# A nanobody against ribosomal protein uL22

A histidine on a helix sits at the centre of this site on bacterial uL22, a protein of the large ribosomal subunit. Around it lie small hydrophobic side chains, a glutamate, and a loop bearing asparagines and an aspartate.

Target sequence: MAEFKAHKHSVRMSPRKGRLVADLIRGKKVGEAVAILKNLETTCAEPILKTLNSAVANAHYQNEQNSELNVNLDALFVKSILIDGGTILKRMTPRAKGSGYKILKRTSHITIVVADCK

Starting nanobody: QVKLQESGGGLVQPGESLTLSCAVSVRDFSSYELGWYRQAPGKQREMVASIILGYLEFYLDSVKGRFTVSRDNTKNTVKLQMNSLKPEDTAIYYCNAKRNRDGRRYDYWGQGTQVTVSS

Backbone model:
């Protein structure tokens, strides 16, 4: 069984919302996962889709470099997807007379592993 | 019987555009990974562009941004739009179709079409 990995770090994405999307595609064939991601209305879908495409591109690249590898791209499935919390950007905005408030900008790290035949 | 027929090659000036087309004679066109390869005199054949899983496009770095691969499932054709052509793009261009089925990889090639970019 061949595995191919991709990472995307410091993505402006809520880890909580990202994990909901991750749960929808975990274990799916890549083609099915792409269809799910393209039909979602959440902003979390795009960075996850880009990371998935990178993992598939790594599989394709290795097929082109090594004719003996013979990875079946149609059988690739999402073996794992992990959404880790990243740096939270804290921003204080000025307010009149001695108070500010926080704006929290959450980030995530995305890791996707695709594999052939299981 | 899988048959691939390229067309659209020719002689052009630097900076001009060409569109290559490949007719793929198969029943299940959508199941094929489609691509374009090229071979210049004295060099090895190299992948120029491919479409995998029906949608994901992959390009050789030197043609990225200038070439666009596309497929038409109603006409069973794959096309390569080549813009801003350079003399180093001169080669025989081959259409390629690959199928992965039941753990086997099938690989089919066209006859090739000559593209010449004069200096």
């Amino acid at each position: 069984m061949a595995e191919f990995k991709a990472h995307k770090h410091s993505v402006r994405m809520s880890p909580r919302k990202g994990r909901l999307v991750a749960d929808l595609i975990r274990g799916k064939k890549v083609g099915e996962a792409v269809a799910i991601l393209k039909n979602l209305e959440t902003t979390c879908a795009e960075p996850i889709l880009k990371t998935l495409n990178s993992a598939v591109a790594n599989a394709h690249y290795q097929n082109e470099q090594n004719s003996e590898l013979n990875v079946n791209l149609d059988a690739l499935f999402v073996k794992s997807i992990l959404i880790d919390g990243g740096t939270i950007l804290k921003r204080m905005t000025p307010r009149a007379k001695g108070s500010g408030y926080k704006i929290l900008k959450r980030t995530s790290h995305i890791t996707i592993v695709v594999a052939d035949c299981k | 019987q899988v048959k691939l027929q390229e067309s659209g090659g020719g002689l052009v000036q630097p900076g001009e555009s060409l569109t290559l087309s490949c007719a793929v004679s198969v029943r299940d066109f959508s199941s094929y990974e489609l691509g374009w390869y090229r071979q210049a005199p004295g060099k090895q054949r190299e992948m120029v562009a491919s479409i995998i899983l029906g949608y994901l496009e992959f390009y050789l770095d030197s043609v990225k941004g200038r070439f666009t691969v596309s497929r038409d499932n109603t006409k069973n054709t794959v096309k390569l739009q080549m813009n801003s052509l350079k003399p180093e793009d001169t080669a025989i261009y081959y259409c390629n179709a690959k199928r992965n089925r039941d753990g086997r990889r099938y690989d089919y090639w066209g006859q090739g079409t000559q593209v010449t970019v004069s200096s």

All structures and binding effects here are computed estimates that only experiments could confirm. Residues are numbered sequentially along each chain, without an antibody numbering scheme.

At the start, the binder's CDR2 loop covers that histidine, target H60, and its neighbours, while CDR3 reaches the target loop around N70 and N72. Each candidate is made from the running best, initially the starting nanobody.

## The polar side and its glutamate

Q: Binder G103 grazes target N70, and binder R105 rests against target N63 and N70. Would a G103D, R105Y candidate outcompete the running best?

A: No, it is predicted to lose. It has no reliably modelled position on the target, so contacts cannot show which change is responsible.

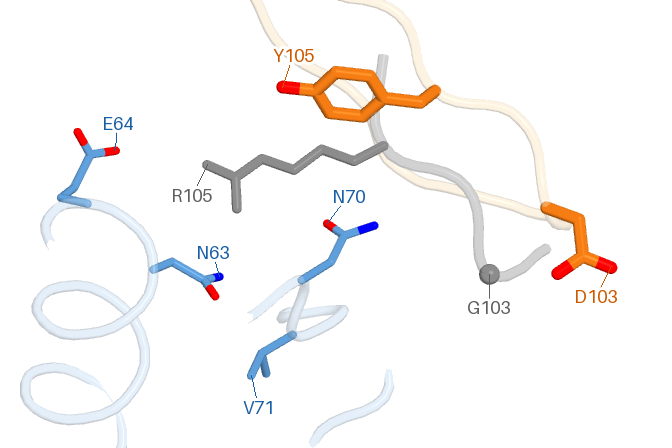
R105Y and G103D near target N63, E64, N70 and V71, with old side chains in gray, new ones in orange and target residues in blue. Throughout, dashed lines are the polar contacts of just the one model drawn; the description keeps to bonds found in a majority of the models.

Q: Binder E33, in CDR1, sits close to the like-charged target E64. What is the expected effect of E33K?

A: It is expected to diminish binding. The candidate's placement is uncertain, leaving the cause open. Reversing the charge looks attractive on paper, but a long, positive lysine may fit this spot poorly.

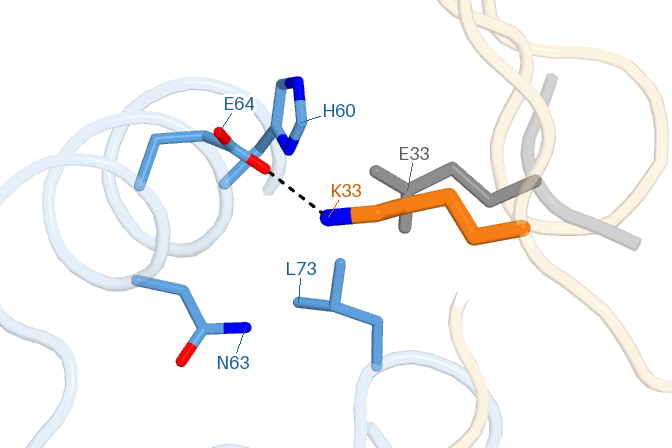
E33K beside target H60, N63, E64 and L73.

## CDR2 on the helices

Q: Binder Y55 lies against target V34 and hydrogen-bonds to target N53, while binder G103 skims target N70. With Y55K and G103N, does the nanobody hold on as well as before?

A: No, its predicted hold is weaker, and no dependable binding geometry emerges. Losing a ring that offers both packing and a hydrogen bond could matter, though neither change is tested alone.

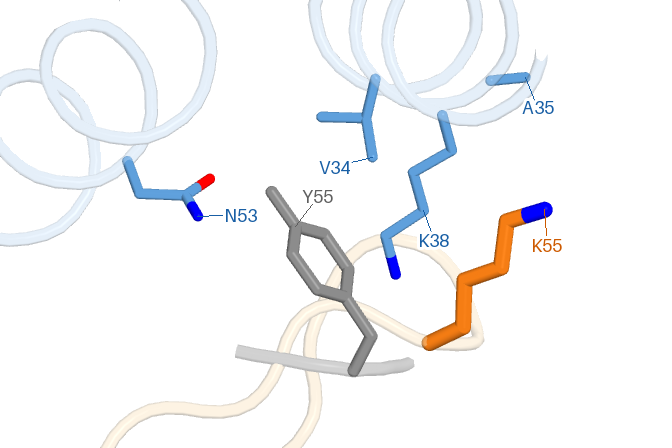
Y55K among target V34, A35, K38 and N53.

Q: Binder L56 touches target N53 and V56, and binder F58 leans on target H60. Would L56P with F58L outcompete the running best?

A: No, this candidate is expected to lose. Its contacts cannot be read with confidence. Proline restricts the backbone and might distort CDR2, but its effect cannot be separated from that of F58L.

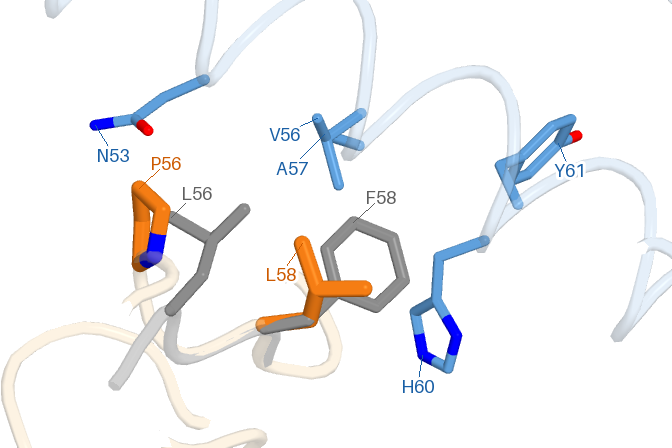
F58L and L56P, overlaid on the running best's pose, with target N53, V56, A57, H60 and Y61.

Q: Binder L53 meets target V30, and binder L56 meets target N53 and V56. What should L53M with L56I do to binding?

A: The pair is expected to weaken it, and the modelled complex is too uncertain to interpret. Both changes preserve hydrophobic character, which suggests that side-chain shape also counts at one or both positions.

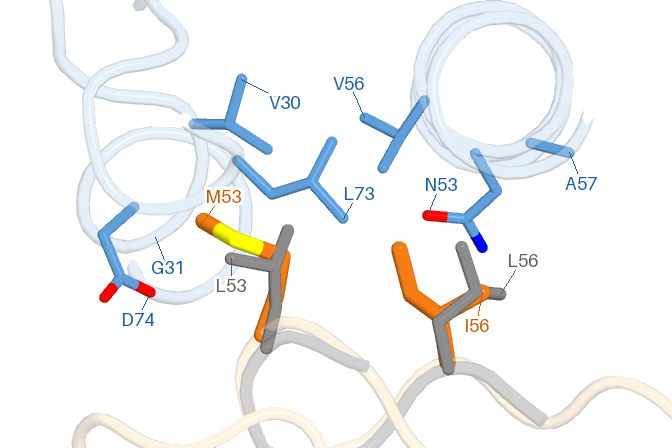
L53M and L56I with target V30, N53, V56 and L73.

## Along the target loop

Q: Binder G103, in CDR3, makes only glancing contact with target N70. Does the G103A candidate hold on as well as the running best?

A: Yes, about as well, by prediction. A103 forms a backbone hydrogen bond to target N70, and binder L53 gains contact with target D74. These additions bring no clear advantage, and the change is not kept.

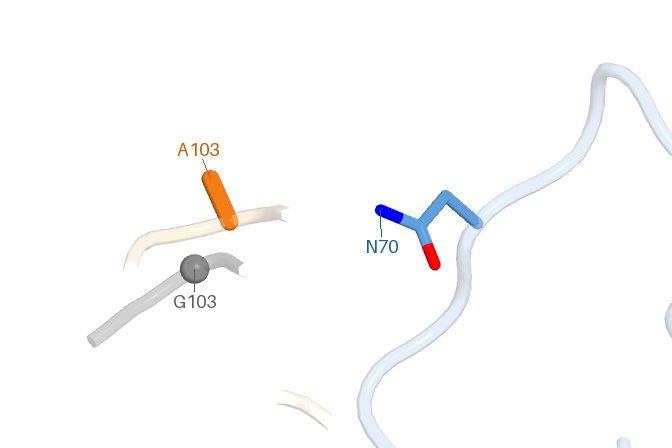
G103A next to target N70.

Q: Binder L53 sits against target V30, and binder F58 against target H60. Would L53F with F58Y beat the running best?

A: No, it is predicted to fall behind. Each change adds bulk, which may crowd the interface, but without a trustworthy placement that remains a guess.

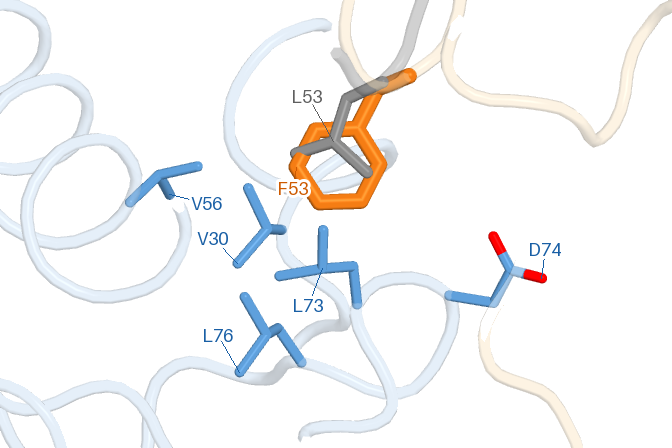
L53F with target V30, V56, L73, D74 and L76.

Q: Binder I52 nestles against target H60 and L73. What is the expected effect of I52Q?

A: Binding is expected to drop. How this candidate would sit is unresolved. A likely reason for the loss is that a polar, flexible glutamine replaces isoleucine poorly between a histidine ring and a leucine.

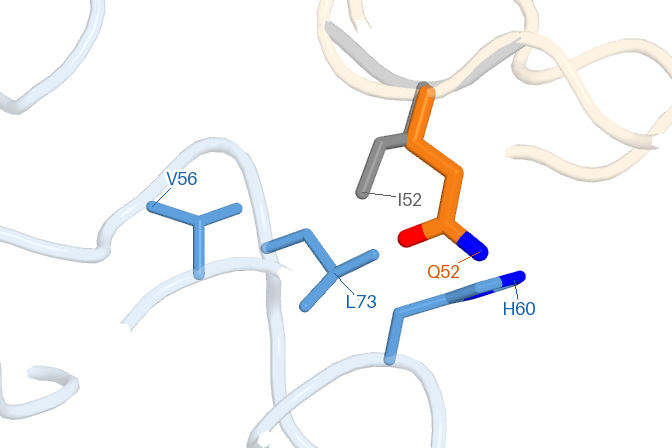
I52Q, overlaid on the running best's pose, with target V56, H60 and L73.

Q: Binder E33 still places its negative charge near target E64. Does the E33N candidate hold on as well as before?

A: Yes, and its predicted hold is far better, so it becomes the running best. N33 hydrogen-bonds to target D74. Binder M47 now touches target E64, and binder N100 gains backbone hydrogen bonds to target N72 and D74, although the salt bridge from binder K98 to target E64 is lost. A short, neutral amide probably relieves repulsion while offering a hydrogen bond at the right distance, which the longer lysine may not manage.

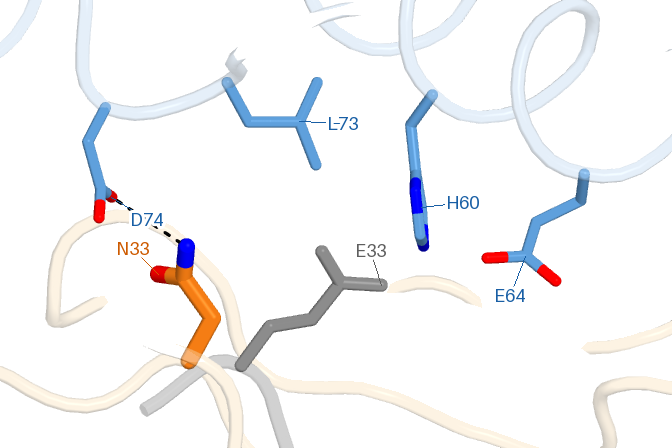
E33N with target H60, E64, L73 and D74.

## The central histidine and its flanks

Q: Binder L53 contacts target V30, while binder Y55 lies on target V34 and N53 and hydrogen-bonds to the latter. Would L53W with Y55D outcompete the running best?

A: No, it is predicted to lose by a wide margin. W53 spreads over target K29, V30, G31 and D74 and hydrogen-bonds to the backbone of target L73, and D55 forms a salt bridge with target K38. However, binder I52 loses contact with target H60. The gains at the edge probably fail to repay the lost central packing and tyrosine contacts.

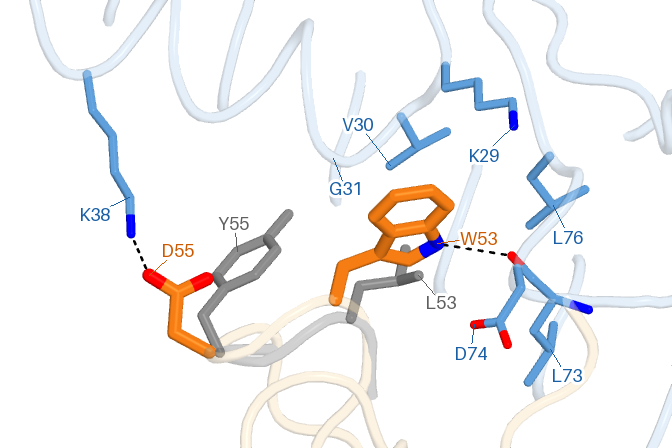
L53W and Y55D with target K29, V30, G31, K38, L73 and D74.

Q: Binder S50 hydrogen-bonds to target H60, and binder R101 lies against target D74 in a salt bridge. How are S50R and R101K together expected to affect binding?

A: They are expected to diminish it greatly, and no credible bound arrangement appears. Lysine keeps the charge at position 101, so a bulky arginine beside the histidine is the likelier cause, though this is unproven.

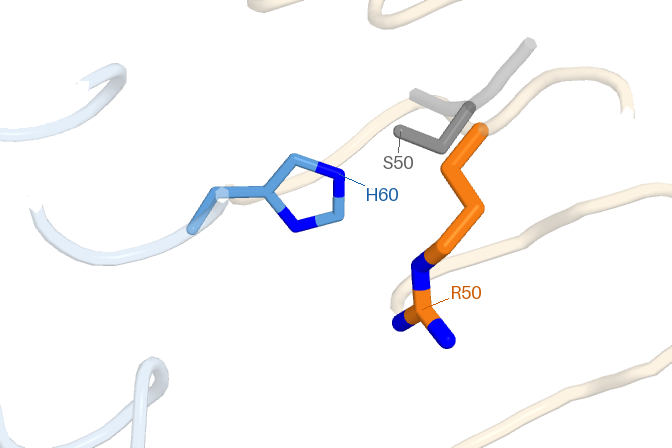
S50R beside target H60.

Q: Binder F58 covers target V56, A57 and H60, whereas binder Y106 has no consistent target contact. With F58V and Y106R, does the nanobody hold on as well?

A: Yes, it is predicted to hold better, and both changes join E33N in the running best. V58 touches target A57, H60 and Y61, while R106 finds no lasting partner on the target. Binder S50 adds packing against target H60, and binder R101 loses its salt bridge to target D74. The compact valine may let CDR2 settle more snugly, but the credit belongs to the pair.

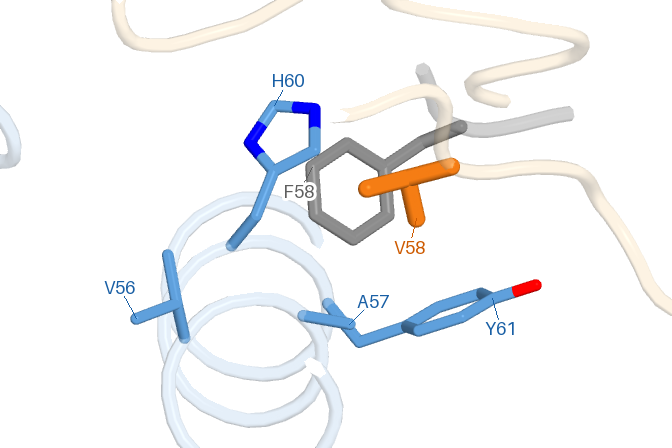
F58V with target V56, A57, H60 and Y61.

Q: Binder L53 still touches target V30, and binder Y55 still engages target V34 and N53. Would L53R with Y55R win out over the running best?

A: No, it is expected to lose heavily. Its position on the target is poorly defined. Long, charged side chains are plausibly a bad match for a patch built around valines.

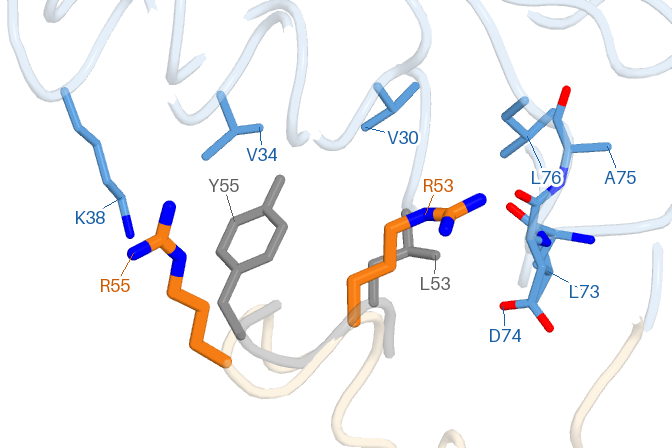
L53R and Y55R, overlaid on the running best's pose, with target V30, V34, K38, L73 and D74.

## CDR3 and the loop aspartate

Q: Binder N100 rests on target N72 and makes backbone hydrogen bonds to target N72 and D74, while binder R105 now just brushes target N70. What should N100L with R105L do to binding?

A: The pair is expected to weaken it sharply. L100 keeps the packing but not the hydrogen bonds, and L105 makes no persistent contact. Binder N33 loses its bond to target D74, and binder L53 trades target V30 for D74. Disruption of this polar network probably explains the loss.

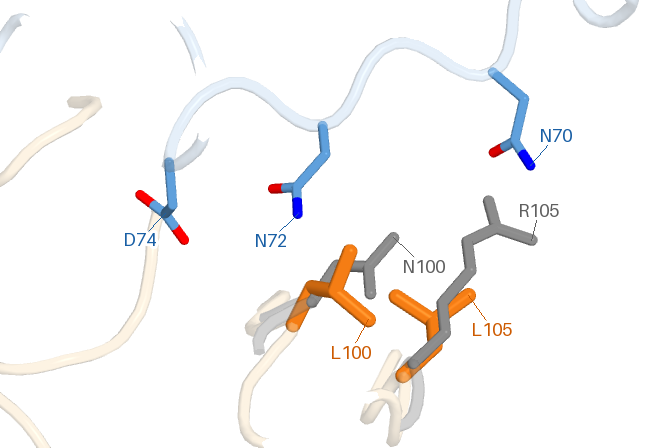
N100L and R105L with target N70, N72 and D74.

Q: Binder R101 now only grazes target D74. Does the R101L candidate hold on as well as before?

A: Yes, its computed hold is about the same, and the running best stays as it is. L101 lies against target D74, and binder K98 regains its salt bridge to target E64. A positive charge at position 101 appears dispensable here.

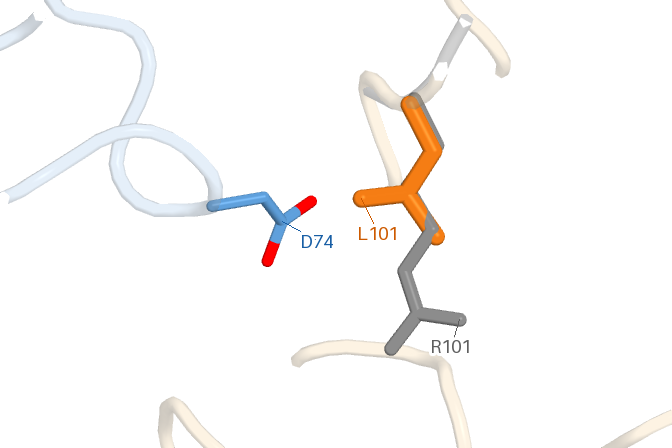
R101L beside target D74.

Q: Binder R99 lightly contacts target D74, and binder N100 bonds through its backbone to target N72 and D74. Would R99N with N100Y outcompete the running best?

A: No, it is predicted to lose. N99 has no stable target contact. Y100 touches target V71 and N72 and hydrogen-bonds to the V71 backbone, while binder L53 adds contact with target L73 and D74. These gains may not make up for the original backbone bonds, which are also missing with leucine at position 100.

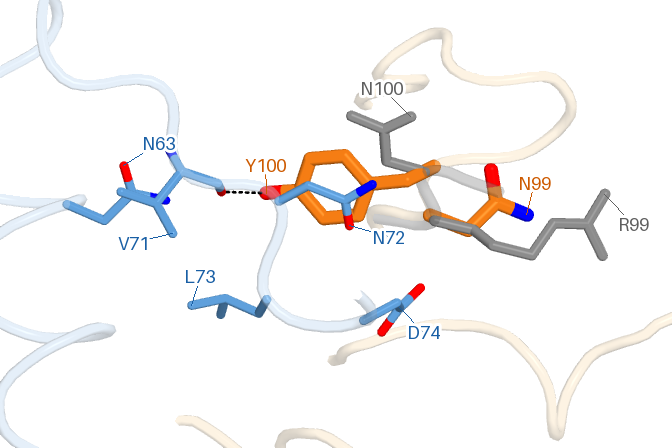
N100Y and R99N with target N63, V71, N72, L73 and D74.

## The base of CDR2

Q: Binder I52 spans target H60 and L73. What is the expected effect of I52V?

A: It is expected to diminish binding. V52 reaches target H60 but no longer L73. Binder L53 picks up target L73 and D74, and binder N100 bonds to target N70, yet binder N33 and N100 lose their bonds to target D74 and binder M47 leaves target E64. Together with I52Q, this suggests that the position needs both hydrophobicity and reach.

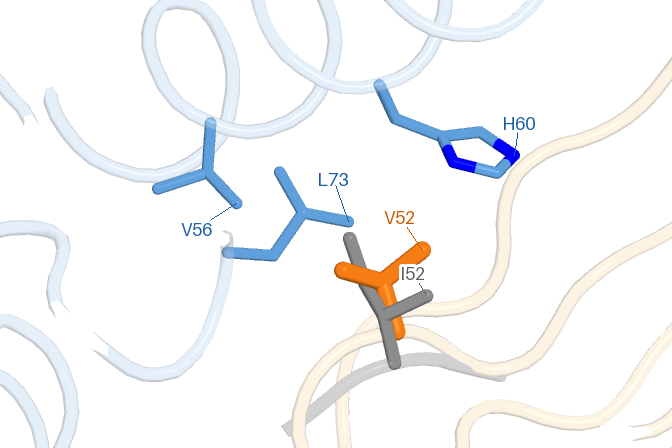
I52V with target V56, H60 and L73.

Q: Binder S50 touches and hydrogen-bonds to target H60, and binder Y59 makes a backbone hydrogen bond to target Y61. With S50W and Y59V, does the nanobody hold on as well?

A: No, its predicted hold is far weaker. W50 contacts target H60 without the hydrogen bond, and V59 has no regular target contact. Binder Y37 and M47 lose packing against target E64, and binder N33 loses its bond to target D74. New contacts from binder L53 and K98 do not appear to compensate. The large indole may wedge the surfaces apart, though Y59V could contribute.

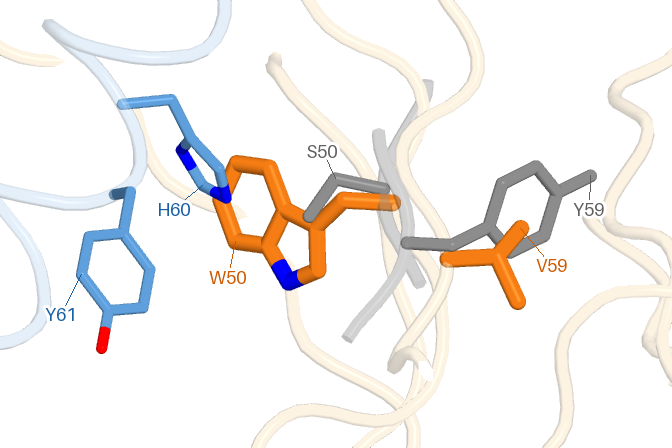
S50W and Y59V with target H60 and Y61.

Q: Binder S50 holds its small hydroxyl against target H60. Would S50Y alone outcompete the running best?

A: No, it is predicted to lose badly. Y50 touches the histidine, but the hydrogen bond is gone. Binder N33, M47 and I52 lose their respective contacts with target D74, E64 and L73, while binder L53, K98 and R105 gain others. As with arginine and tryptophan, the side chain is probably too large for this spot.

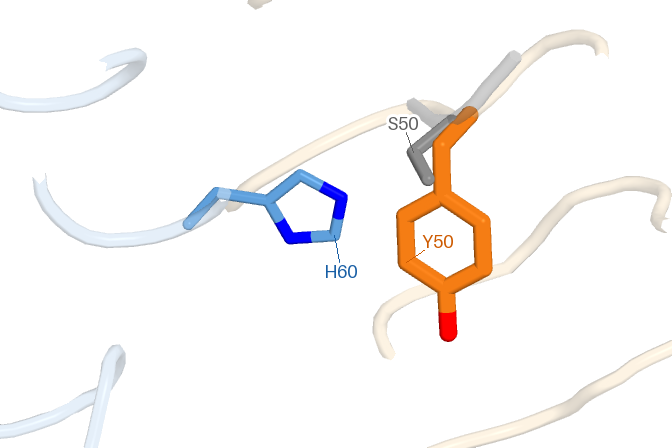
S50Y beside target H60.

## The whole interface

The overall best design carries E33N, F58V and Y106R. It is predicted to bind far better than the starting nanobody, and its interface is modelled with confidence.

Final sequence: QVKLQESGGGLVQPGESLTLSCAVSVRDFSSYNLGWYRQAPGKQREMVASIILGYLEVYLDSVKGRFTVSRDNTKNTVKLQMNSLKPEDTAIYYCNAKRNRDGRRRDYWGQGTQVTVSS

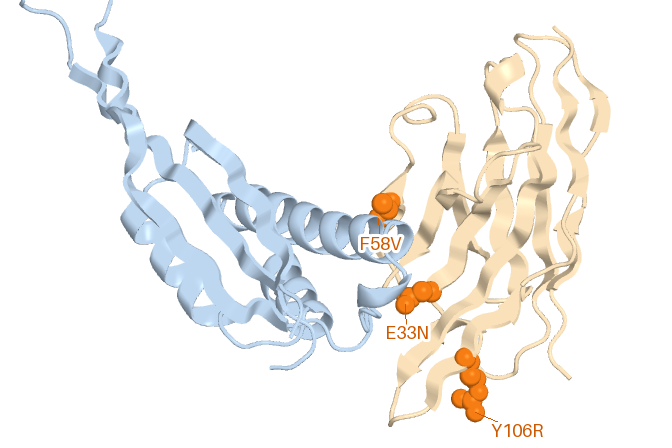
The final complex, with the target in pale blue, the binder in pale orange and the side chains that differ from the start as orange spheres.

The predictions favor a close fit around target H60. The binder supplies it with a small hydrogen-bonding serine at 50, a full-length isoleucine at 52 and a compact valine at 58, the last tested only alongside Y106R. On the neighbouring helical surface, they favor keeping binder L53, Y55 and L56, which offer hydrophobic packing and a hydrogen bond to target N53. Binder Y37, M47 and the Y59 backbone complete the contacts around target Y61 and E64.

At the target loop, the predictions favor neutral hydrogen bonding, with binder N33 engaging target D74 and the binder N100 backbone engaging target N72 and D74. Binder positions 101 and 103 look more forgiving, accepting leucine and alanine respectively.

In the binder, the predictions argue against a charge at 33, bulk at 50, and a shorter or polar residue at 52. On the evidence of paired changes, they also disfavor charges at 53 and 55 and large hydrophobic replacements at 100. Extra contacts or salt bridges are not expected to help when they cost the fit around the histidine or the hydrogen bonds to the loop.